User: The target is a FkbM methyltransferase domain-containing protein from Verrucomicrobiota.

Target sequence: MRMTCVRGHHIWPAPLTQNSVVVDAGAHRGEFSAEIIRRFGCQCHLIEANPELAKNLTVAGAASITAAALGACDGRGTLHVSENLEAAGLFNASAATTGVEVETISLATLMERLGITEIDILKLDIEGAEFELFVSTPDDVLRRIGQITVEFHDFKLYFRGRGLFENARERLIALGFICCNMAFRTHGDVLFLNPGRTGLRLWQSFYARWFARCDAKLRKSLRGQR

Starting nanobody, numbered sequentially: QVQLVESGGGSVQAGGSLRLSCAASGSLLFYNYAGWFRQAPGKEREGVAALRIADGRTYYADSVKGRFTVSLDNAKNTVYLQMNSLKPEDTALYYCAAIFNFRYSSRTSGSLVYWGQGTQVTVSA

Backbone model:
């Protein structure tokens, strides 16, 4: 069985069943979860910080939809949604806050709220909150995760982003995860596999660590002649 | 999770100076911006000054430009606001903020702002 790509995120599909639990953090329009449900029938929990997007999410077969920002700890934050990406607009005199208060939630609290004890796939596309999440989440909680597929945004953190990625990677490796960086020049497509939770055999672990990126790039290149 | 603790507020006569400090419990390296907001009685909270963590570029509200300076001490994980030539109009509760920019898709984005408890600045005529 090969790795597969779902909405720009690589996953290891072999251990997935209809009973597998998926947490889709940064769900947006729910496209990742919709494809996972269609292909594998998993129990998908969608997490979306934007209350308006979360309210309007309609993904057939979704197990839940939670309007919260997944992050380091429980609390509240102010969400400012804009077509422009510059936070400088928050500082103009005419830019009185139009923000919406949102709940922030830790992974441990989210799991308790959802009544889940294990996660087969954790998808993280939360735009920079990934690093603090990996620092703050207890070892015990991280060990309950089978796969973590993540888009890191370390390029937005300039000089400091590289150290933050390496710190997160080193922590997860120390917990027994195998890191598969599926992108060559960035950390925009990283997969962490927990062999103890996914049933990976030694040869599959060796393949994932050393060969999976090159094999995926080769297959994409052969298709890319289209 | 970042906890932001402001200090350095107080009372000063017009034309005076104050320096606000904001100690962060978590690394500010995880954030896109760190900065200062203020809220005067009966008014909405407004942005005062910010620093982009990636490259140190600074941003100021027009009302404070030239008088206020925001800075970051990486070693102390502390954001400062140097306030000079203070006016009675600067009287407000000043909040430290840490800001994530995030993108839901290639075209949709947002900012999540975490706040401190605030420190009072009072400028008398």
């Amino acid at each position: 069985m090969r790795m597969t790509c779902v909405r720009g995120h690589h996953i290891w599909p072999a251990p997935l069943t209809q009973n597998s639990v998926v947490v889709d953090a940064g769900a947006h329009r729910g496209e990742f979860s919709a494809e996972i449900i269609r292909r594998f029938g998993c129990q998908c929990h969608l997490i979306e910080a934007n209350p308006e997007l979360a309210k309007n999410l309609t993904v057939a077969g979704a197990a839940s939809i939670t309007a919260a920002a997944l992050g380091a700890c429980d609390g509240r934050g102010t969400l400012h949604v804009s077509e422009n990406l510059e936070a400088a607009g928050l500082f103009n005199a005419s830019a009185a806050t139009t923000g919406v208060e949102v709940e922030t939630i830790s992974l441990a609290t989210l799991m308790e709220r959802l009544g889940i004890t294990e996660i087969d796939i954790l998808k993280l596309d939360i735009e920079g909150a990934e690093f603090e999440l990996f620092v703050s989440t207890p070892d015990d909680v991280l060990r309950r995760i089978g796969q973590i597929t993540v888009e890191f945004h370390d390029f937005k953190l300039y000089f400091r982003g590289r150290g933050l990625f390496e710190n997160a990677r080193e922590r997860l490796i120390a917990l027994g995860f195998i890191c598969c960086n599926m992108a060559f020049r960035t950390h925009g497509d990283v997969l962490f596999l927990n062999p103890g939770r996914t049933g990976l055999r030694l040869w599959q672990s060796f393949y994932a660590r050393w060969f999976a990126r090159c094999d995926a790039k080769l297959r994409k290149s052969l298709r890319g002649q289209r | 999770q970042v906890q932001l603790v402001e200090s350095g507020g107080g009372s000063v006569q017009a034309g005076g100076s104050l320096r606000l400090s904001c100690a962060a419990s978590g690394s500010l390296l995880f954030y896109n911006y760190a900065g200062w907001f203020r809220q005067a009685p009966g008014k909405e909270r407004e942005g005062v000054a910010a620093l982009r963590i990636a490259d140190g570029r600074t941003y100021y509200a027009d009302s404070v430009k030239g008088r206020f300076t925001v800075s970051l001490d990486n070693a102390k994980n502390t954001v400062y606001l140097q306030m000079n030539s203070l006016k009675p109009e600067d009287t407000a509760l000043y909040y430290c903020a840490a800001i994530f920019n995030f993108r839901y898709s290639s075209r949709t984005s947002g900012s999540l702002v975490y706040w401190g408890q605030g420190t009072q600045v009072t400028v008398s005529a």

All structures and changes in binding here are computed predictions, unconfirmed by measurement.

What is the predicted verdict on F30S in CDR1 with R103T in CDR3: help, hindrance or neither?

Model: A predicted hindrance, so the starting design remains the baseline. The pair removes an aromatic ring and a positive charge, but neither design docks reliably, so contacts cannot explain the drop.

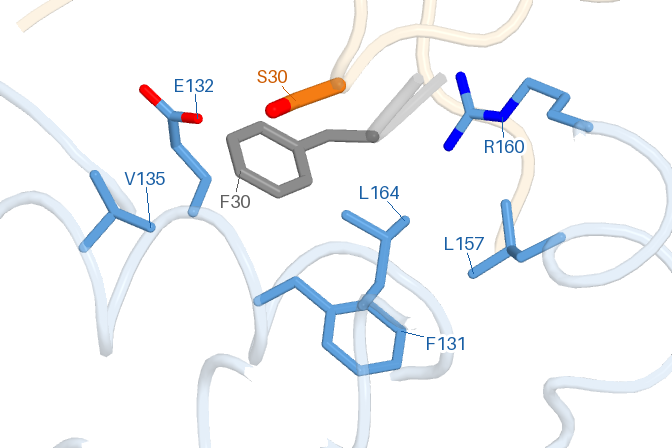
F30S near target F131, E132, V135 and L164, with the old side chain gray, the new one orange and target residues blue. Only one of the repeated predictions is pictured each time, with dashes for its possible hydrogen bonds; the description keeps to bonds found in a majority of the models.

User: True or false: R52Y in CDR2 with R107Q in CDR3 is expected to favor binding.

Model: False; predicted binding is about the same. Two arginines give way to neutral side chains, the pose stays uncertain, and neither replacement is kept.

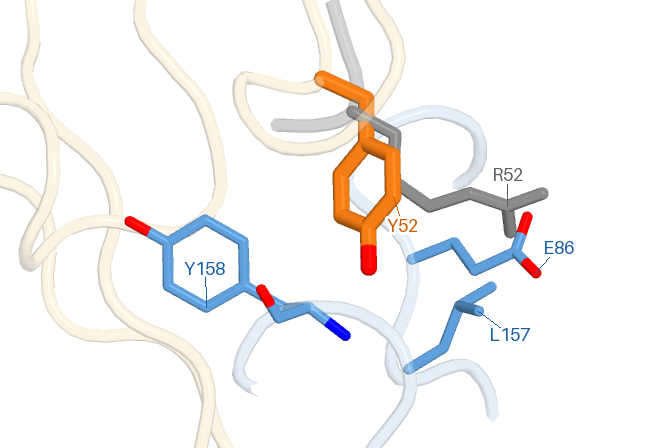
R52Y near target E86, L157 and Y158.

User: Which way does R103Y shift predicted affinity?

Model: Neither way, so the baseline stands. Trading this CDR3 charge for an aromatic ring still yields no dependable pose.

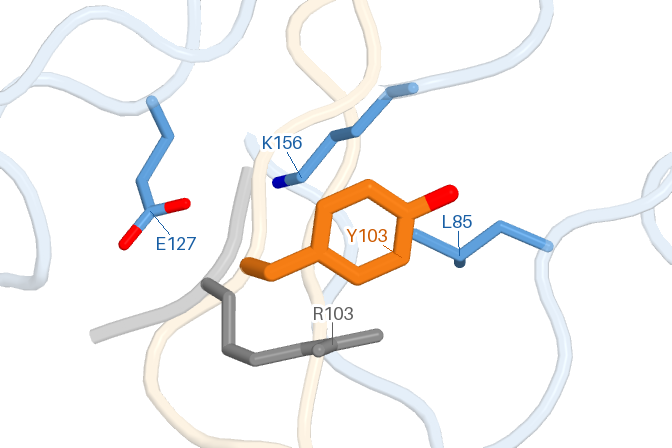
R103Y near target L85, E127 and K156.

User: Does the G110P variant gain or lose modelled affinity?

Model: Neither, and it is set aside. Proline restricts a backbone that glycine leaves flexible, yet the placement of CDR3 remains unresolved.

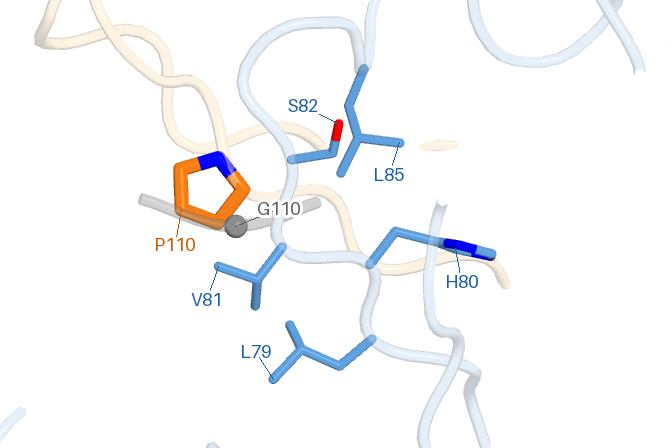
G110P near target L79, H80, V81 and S82.

User: With F100W and S109D, is the binder predicted to become less sticky?

Model: No, about equally sticky in the model. A larger ring and an added acid in CDR3 produce no trustworthy interface, and both are dropped.

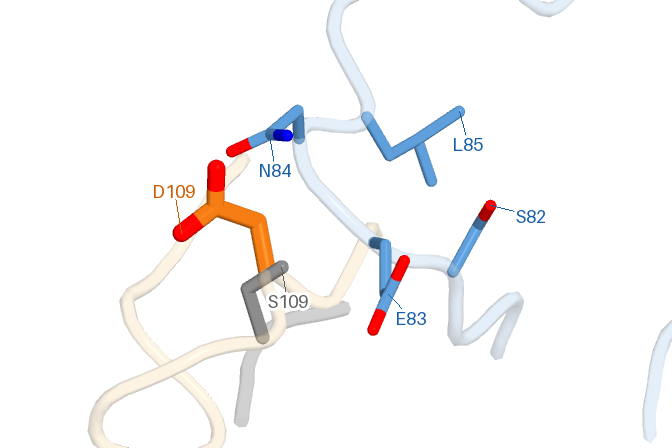
S109D near target S82, E83, N84 and L85.

User: How about F100S with L112Q: a predicted help, hindrance or neither?

Model: A predicted hindrance, so the baseline stays. Two hydrophobic CDR3 residues turn polar, which may cost packing surface, but without a settled pose that is a guess.

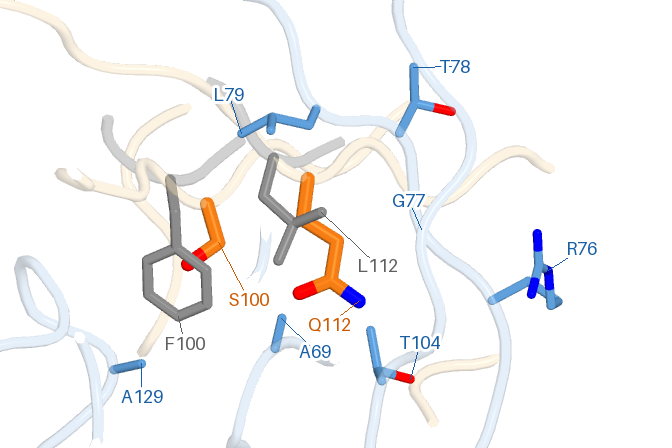
L112Q and F100S near target T78, L79, T104 and A129.

User: True or false: S111A should favor binding in the model.

Model: True, and it becomes the baseline. A credible pose now appears, with binder A111 in CDR3 forming a backbone-to-backbone hydrogen bond with H80 on a target strand. Alanine's methyl group cannot make that bond itself, so the benefit is probably indirect: removing the hydroxyl may help the loop settle against the strand.

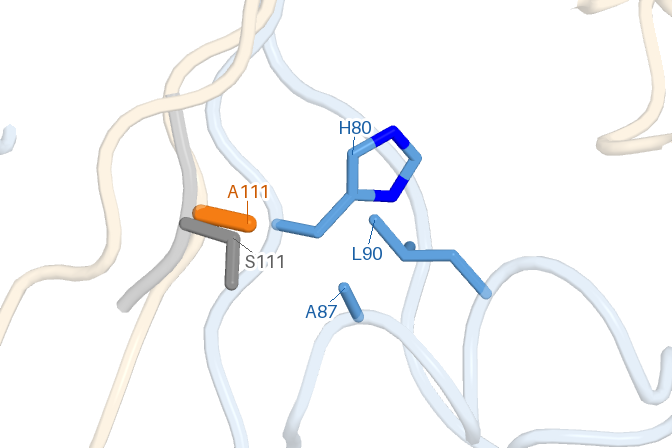
S111A near target H80, A87 and L90.

User: In which direction do F30L in CDR1 and A50I in CDR2 move predicted affinity?

Model: Neither direction, so neither is kept. Binder F30 rests against target F131, E132, V135 and L164, and leucine retains all but F131, suggesting that this largely hydrophobic patch tolerates another nonpolar residue. Binder position 50 touches target F91 either way. Elsewhere, binder A61 replaces F37 against F91, and binder Y104 leaves target H28.

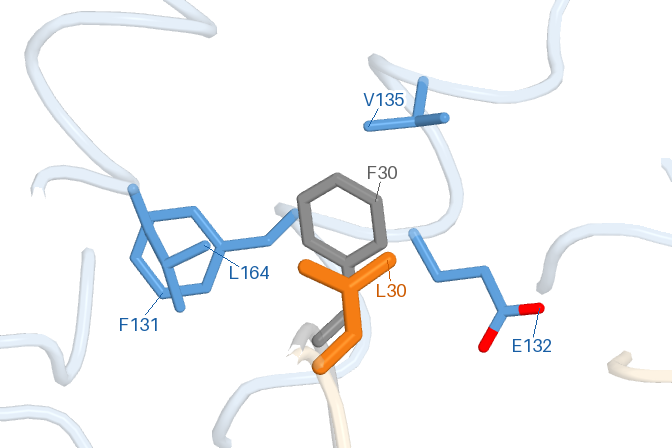
F30L near target F131, E132, V135 and L164.

User: Is I99M with S109E, both in CDR3, a computed gain or loss?

Model: Neither, and the baseline holds. Binder I99 touches target F91, while the longer methionine also reaches A87 and L90. Binder E109 keeps serine's backbone bond to target S82 but loses its contact with L85, and binder Y104 again leaves target H28. These gains and losses may cancel.

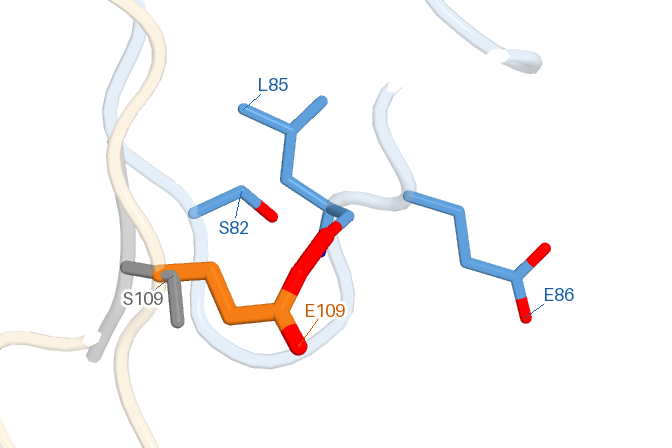
S109E near target S82, L85 and E86.

User: Do F30E and Y31K make the modelled binder less sticky?

Model: Yes, predicted to be far less sticky, and both are discarded. Binder F30 covers the hydrophobic patch, while Y31 leans on target E132 and hydrogen-bonds to it. With both CDR1 rings replaced by charges, no reliable pose remains. Glutamate plausibly suits a greasy surface beside E132 poorly, though the two replacements' effects cannot be separated.

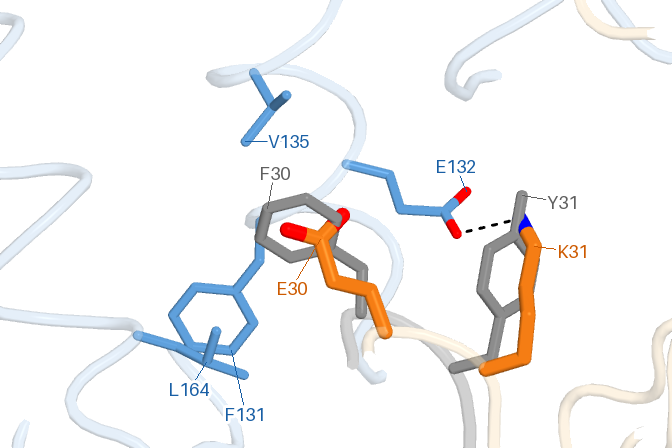
F30E and Y31K near target F131, E132, V135 and L164.

User: What is the computed verdict on S109G with G110Y?

Model: A predicted help, and both join the baseline. Binder G110 only grazes target H80, V81 and L85, whereas tyrosine packs against N50, L79 and V81 and hydrogen-bonds to N50. Binder G109 gives up target L85 but keeps the backbone bond to S82. Binder L29, Y59 and N101 also gain contacts with target R162, A87 and L85, respectively. The ring may fill unused space while glycine lends flexibility, but the credit belongs to the pair.

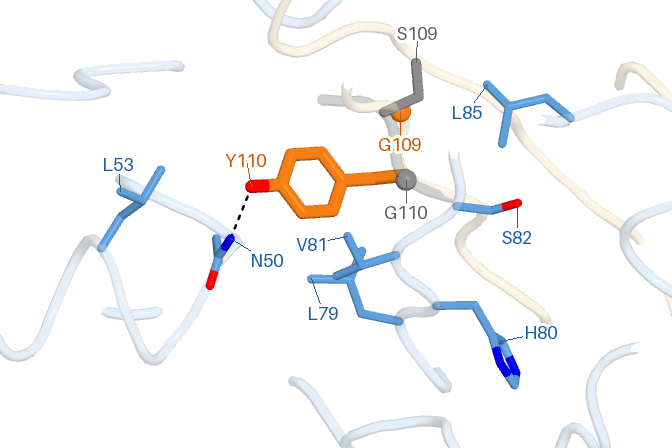
G110Y and S109G near target N50, L79, V81 and S82.

User: True or false: Y59F in CDR2 with F102Q in CDR3 is predicted to favor binding.

Model: False; it is predicted to disfavor binding, and the baseline stays. Without its hydroxyl, binder position 59 loses a hydrogen bond to target E86, though it keeps A87 and adds F91. Binder Q102 retains the contact with target E127 but loses L79. Either replacement could be responsible.

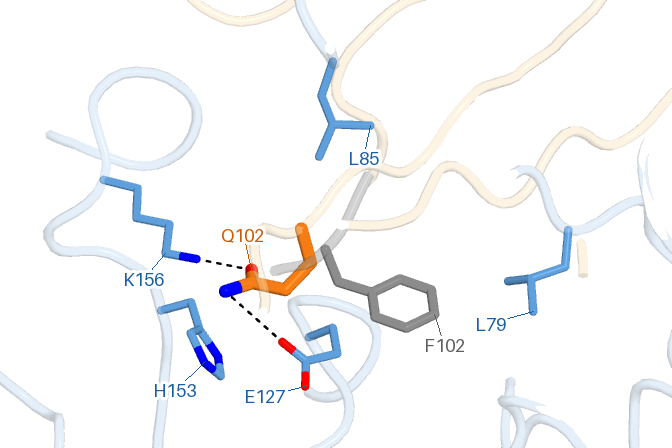
F102Q near target L79, L85 and E127.

User: Where does T108I send predicted affinity?

Model: Neither up nor down, so it is not kept. Threonine merely brushes target V81 and isoleucine brushes S82, so this CDR3 position seems to offer little to pack against. A new contact between binder Y33 and target L90 brings no evident benefit.

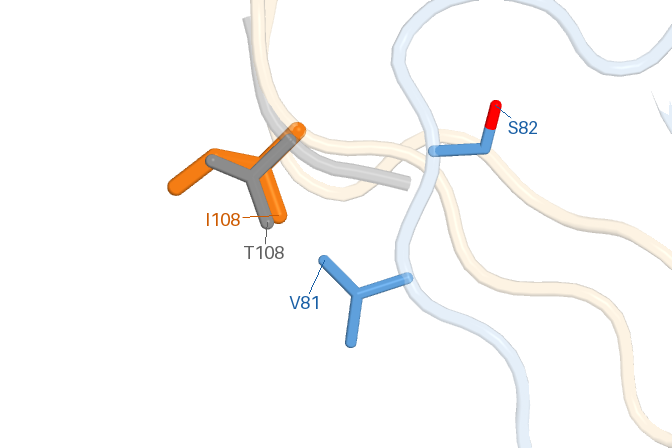
T108I near target V81 and S82.

User: Does the variant with R57T in CDR2 and F102G in CDR3 gain or lose modelled affinity?

Model: It gains predicted affinity and becomes the baseline. Binder position 57 has no stable target contact before or after, and G102 gives up the ring's packing on target L79 and E127, only skimming the latter.

The pose shifts: binder Y33, I53 and I99 gain contacts with target A88, R160 and F91, respectively, while those recently gained by binder L29, Y59 and N101 disappear. Glycine may let the loop reseat in a way glutamine does not, but R57T could also contribute.

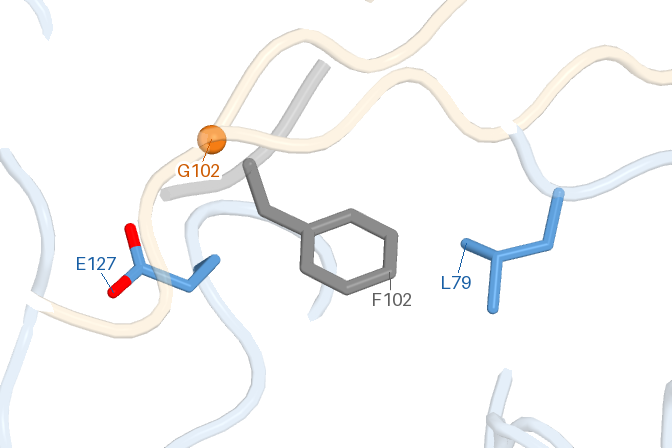
F102G near target L79 and E127.

User: With A54D in CDR2, plus F100L and S106R in CDR3, is the binder expected to be less sticky?

Model: No, predicted to be stickier, and all three are kept. Binder position 54 touches target Y158 either way. Binder L100 keeps target A129 but drops G128, and R106 loses serine's faint contact with target N84.

Those local changes explain little, so the gain may lie elsewhere. Binder N32 and R52 now pack against target Y158, and binder L29 regains its backbone bond to target R162, although binder I53 leaves target R160. No single replacement can be credited.

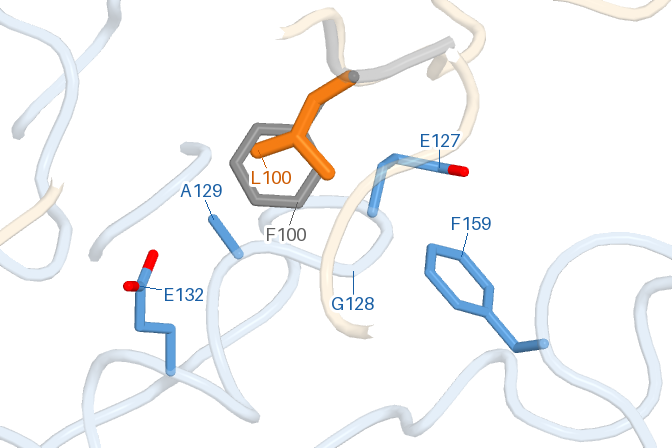
F100L near target G128, A129 and E132.

User: Which design is best overall, and what does this target want?

Model: This last baseline, predicted to bind far better than the start, with a confidently modelled interface. It carries A54D, R57T, F100L, F102G, S106R, S109G, G110Y and S111A.

Final sequence: QVQLVESGGGSVQAGGSLRLSCAASGSLLFYNYAGWFRQAPGKEREGVAALRIDDGTTYYADSVKGRFTVSLDNAKNTVYLQMNSLKPEDTALYYCAAILNGRYSRRTGYALVYWGQGTQVTVSA

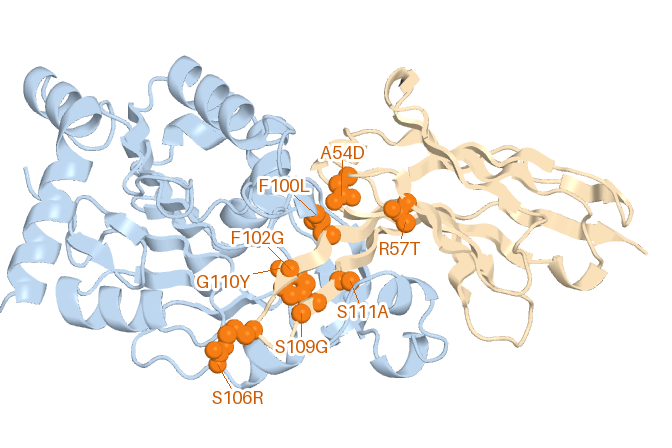
The final complex, with the target pale blue, the binder pale orange and side chains differing from the start as orange spheres.

The predictions favor a CDR3 lying along the target's strand, with binder G109, A111 and V113 making backbone bonds to target S82, H80 and T78. Alanine is favored over serine at 111. Large side chains surround this pairing: binder Y110 and L112 cover target L79, while binder Y104 packs against target H28, N50, L53 and V81 and hydrogen-bonds to E48. Framework W115 and F37 meet target T78 and L90.

In CDR1, the predictions favor a hydrophobic residue at binder 30, phenylalanine or leucine, for the patch around target V135 and L164, and tyrosine at 31 for target E132. Binder N32, R52 and D54 gather around target Y158, with the backbones of binder L29 and I53 bonding to target R162.

The main thing to avoid is charging binder 30 and 31 together. The pairs F30S with R103T, F100S with L112Q, and Y59F with F102Q are also disfavored in the predictions, and extra hydrophobic bulk at binder 108 offers no expected gain.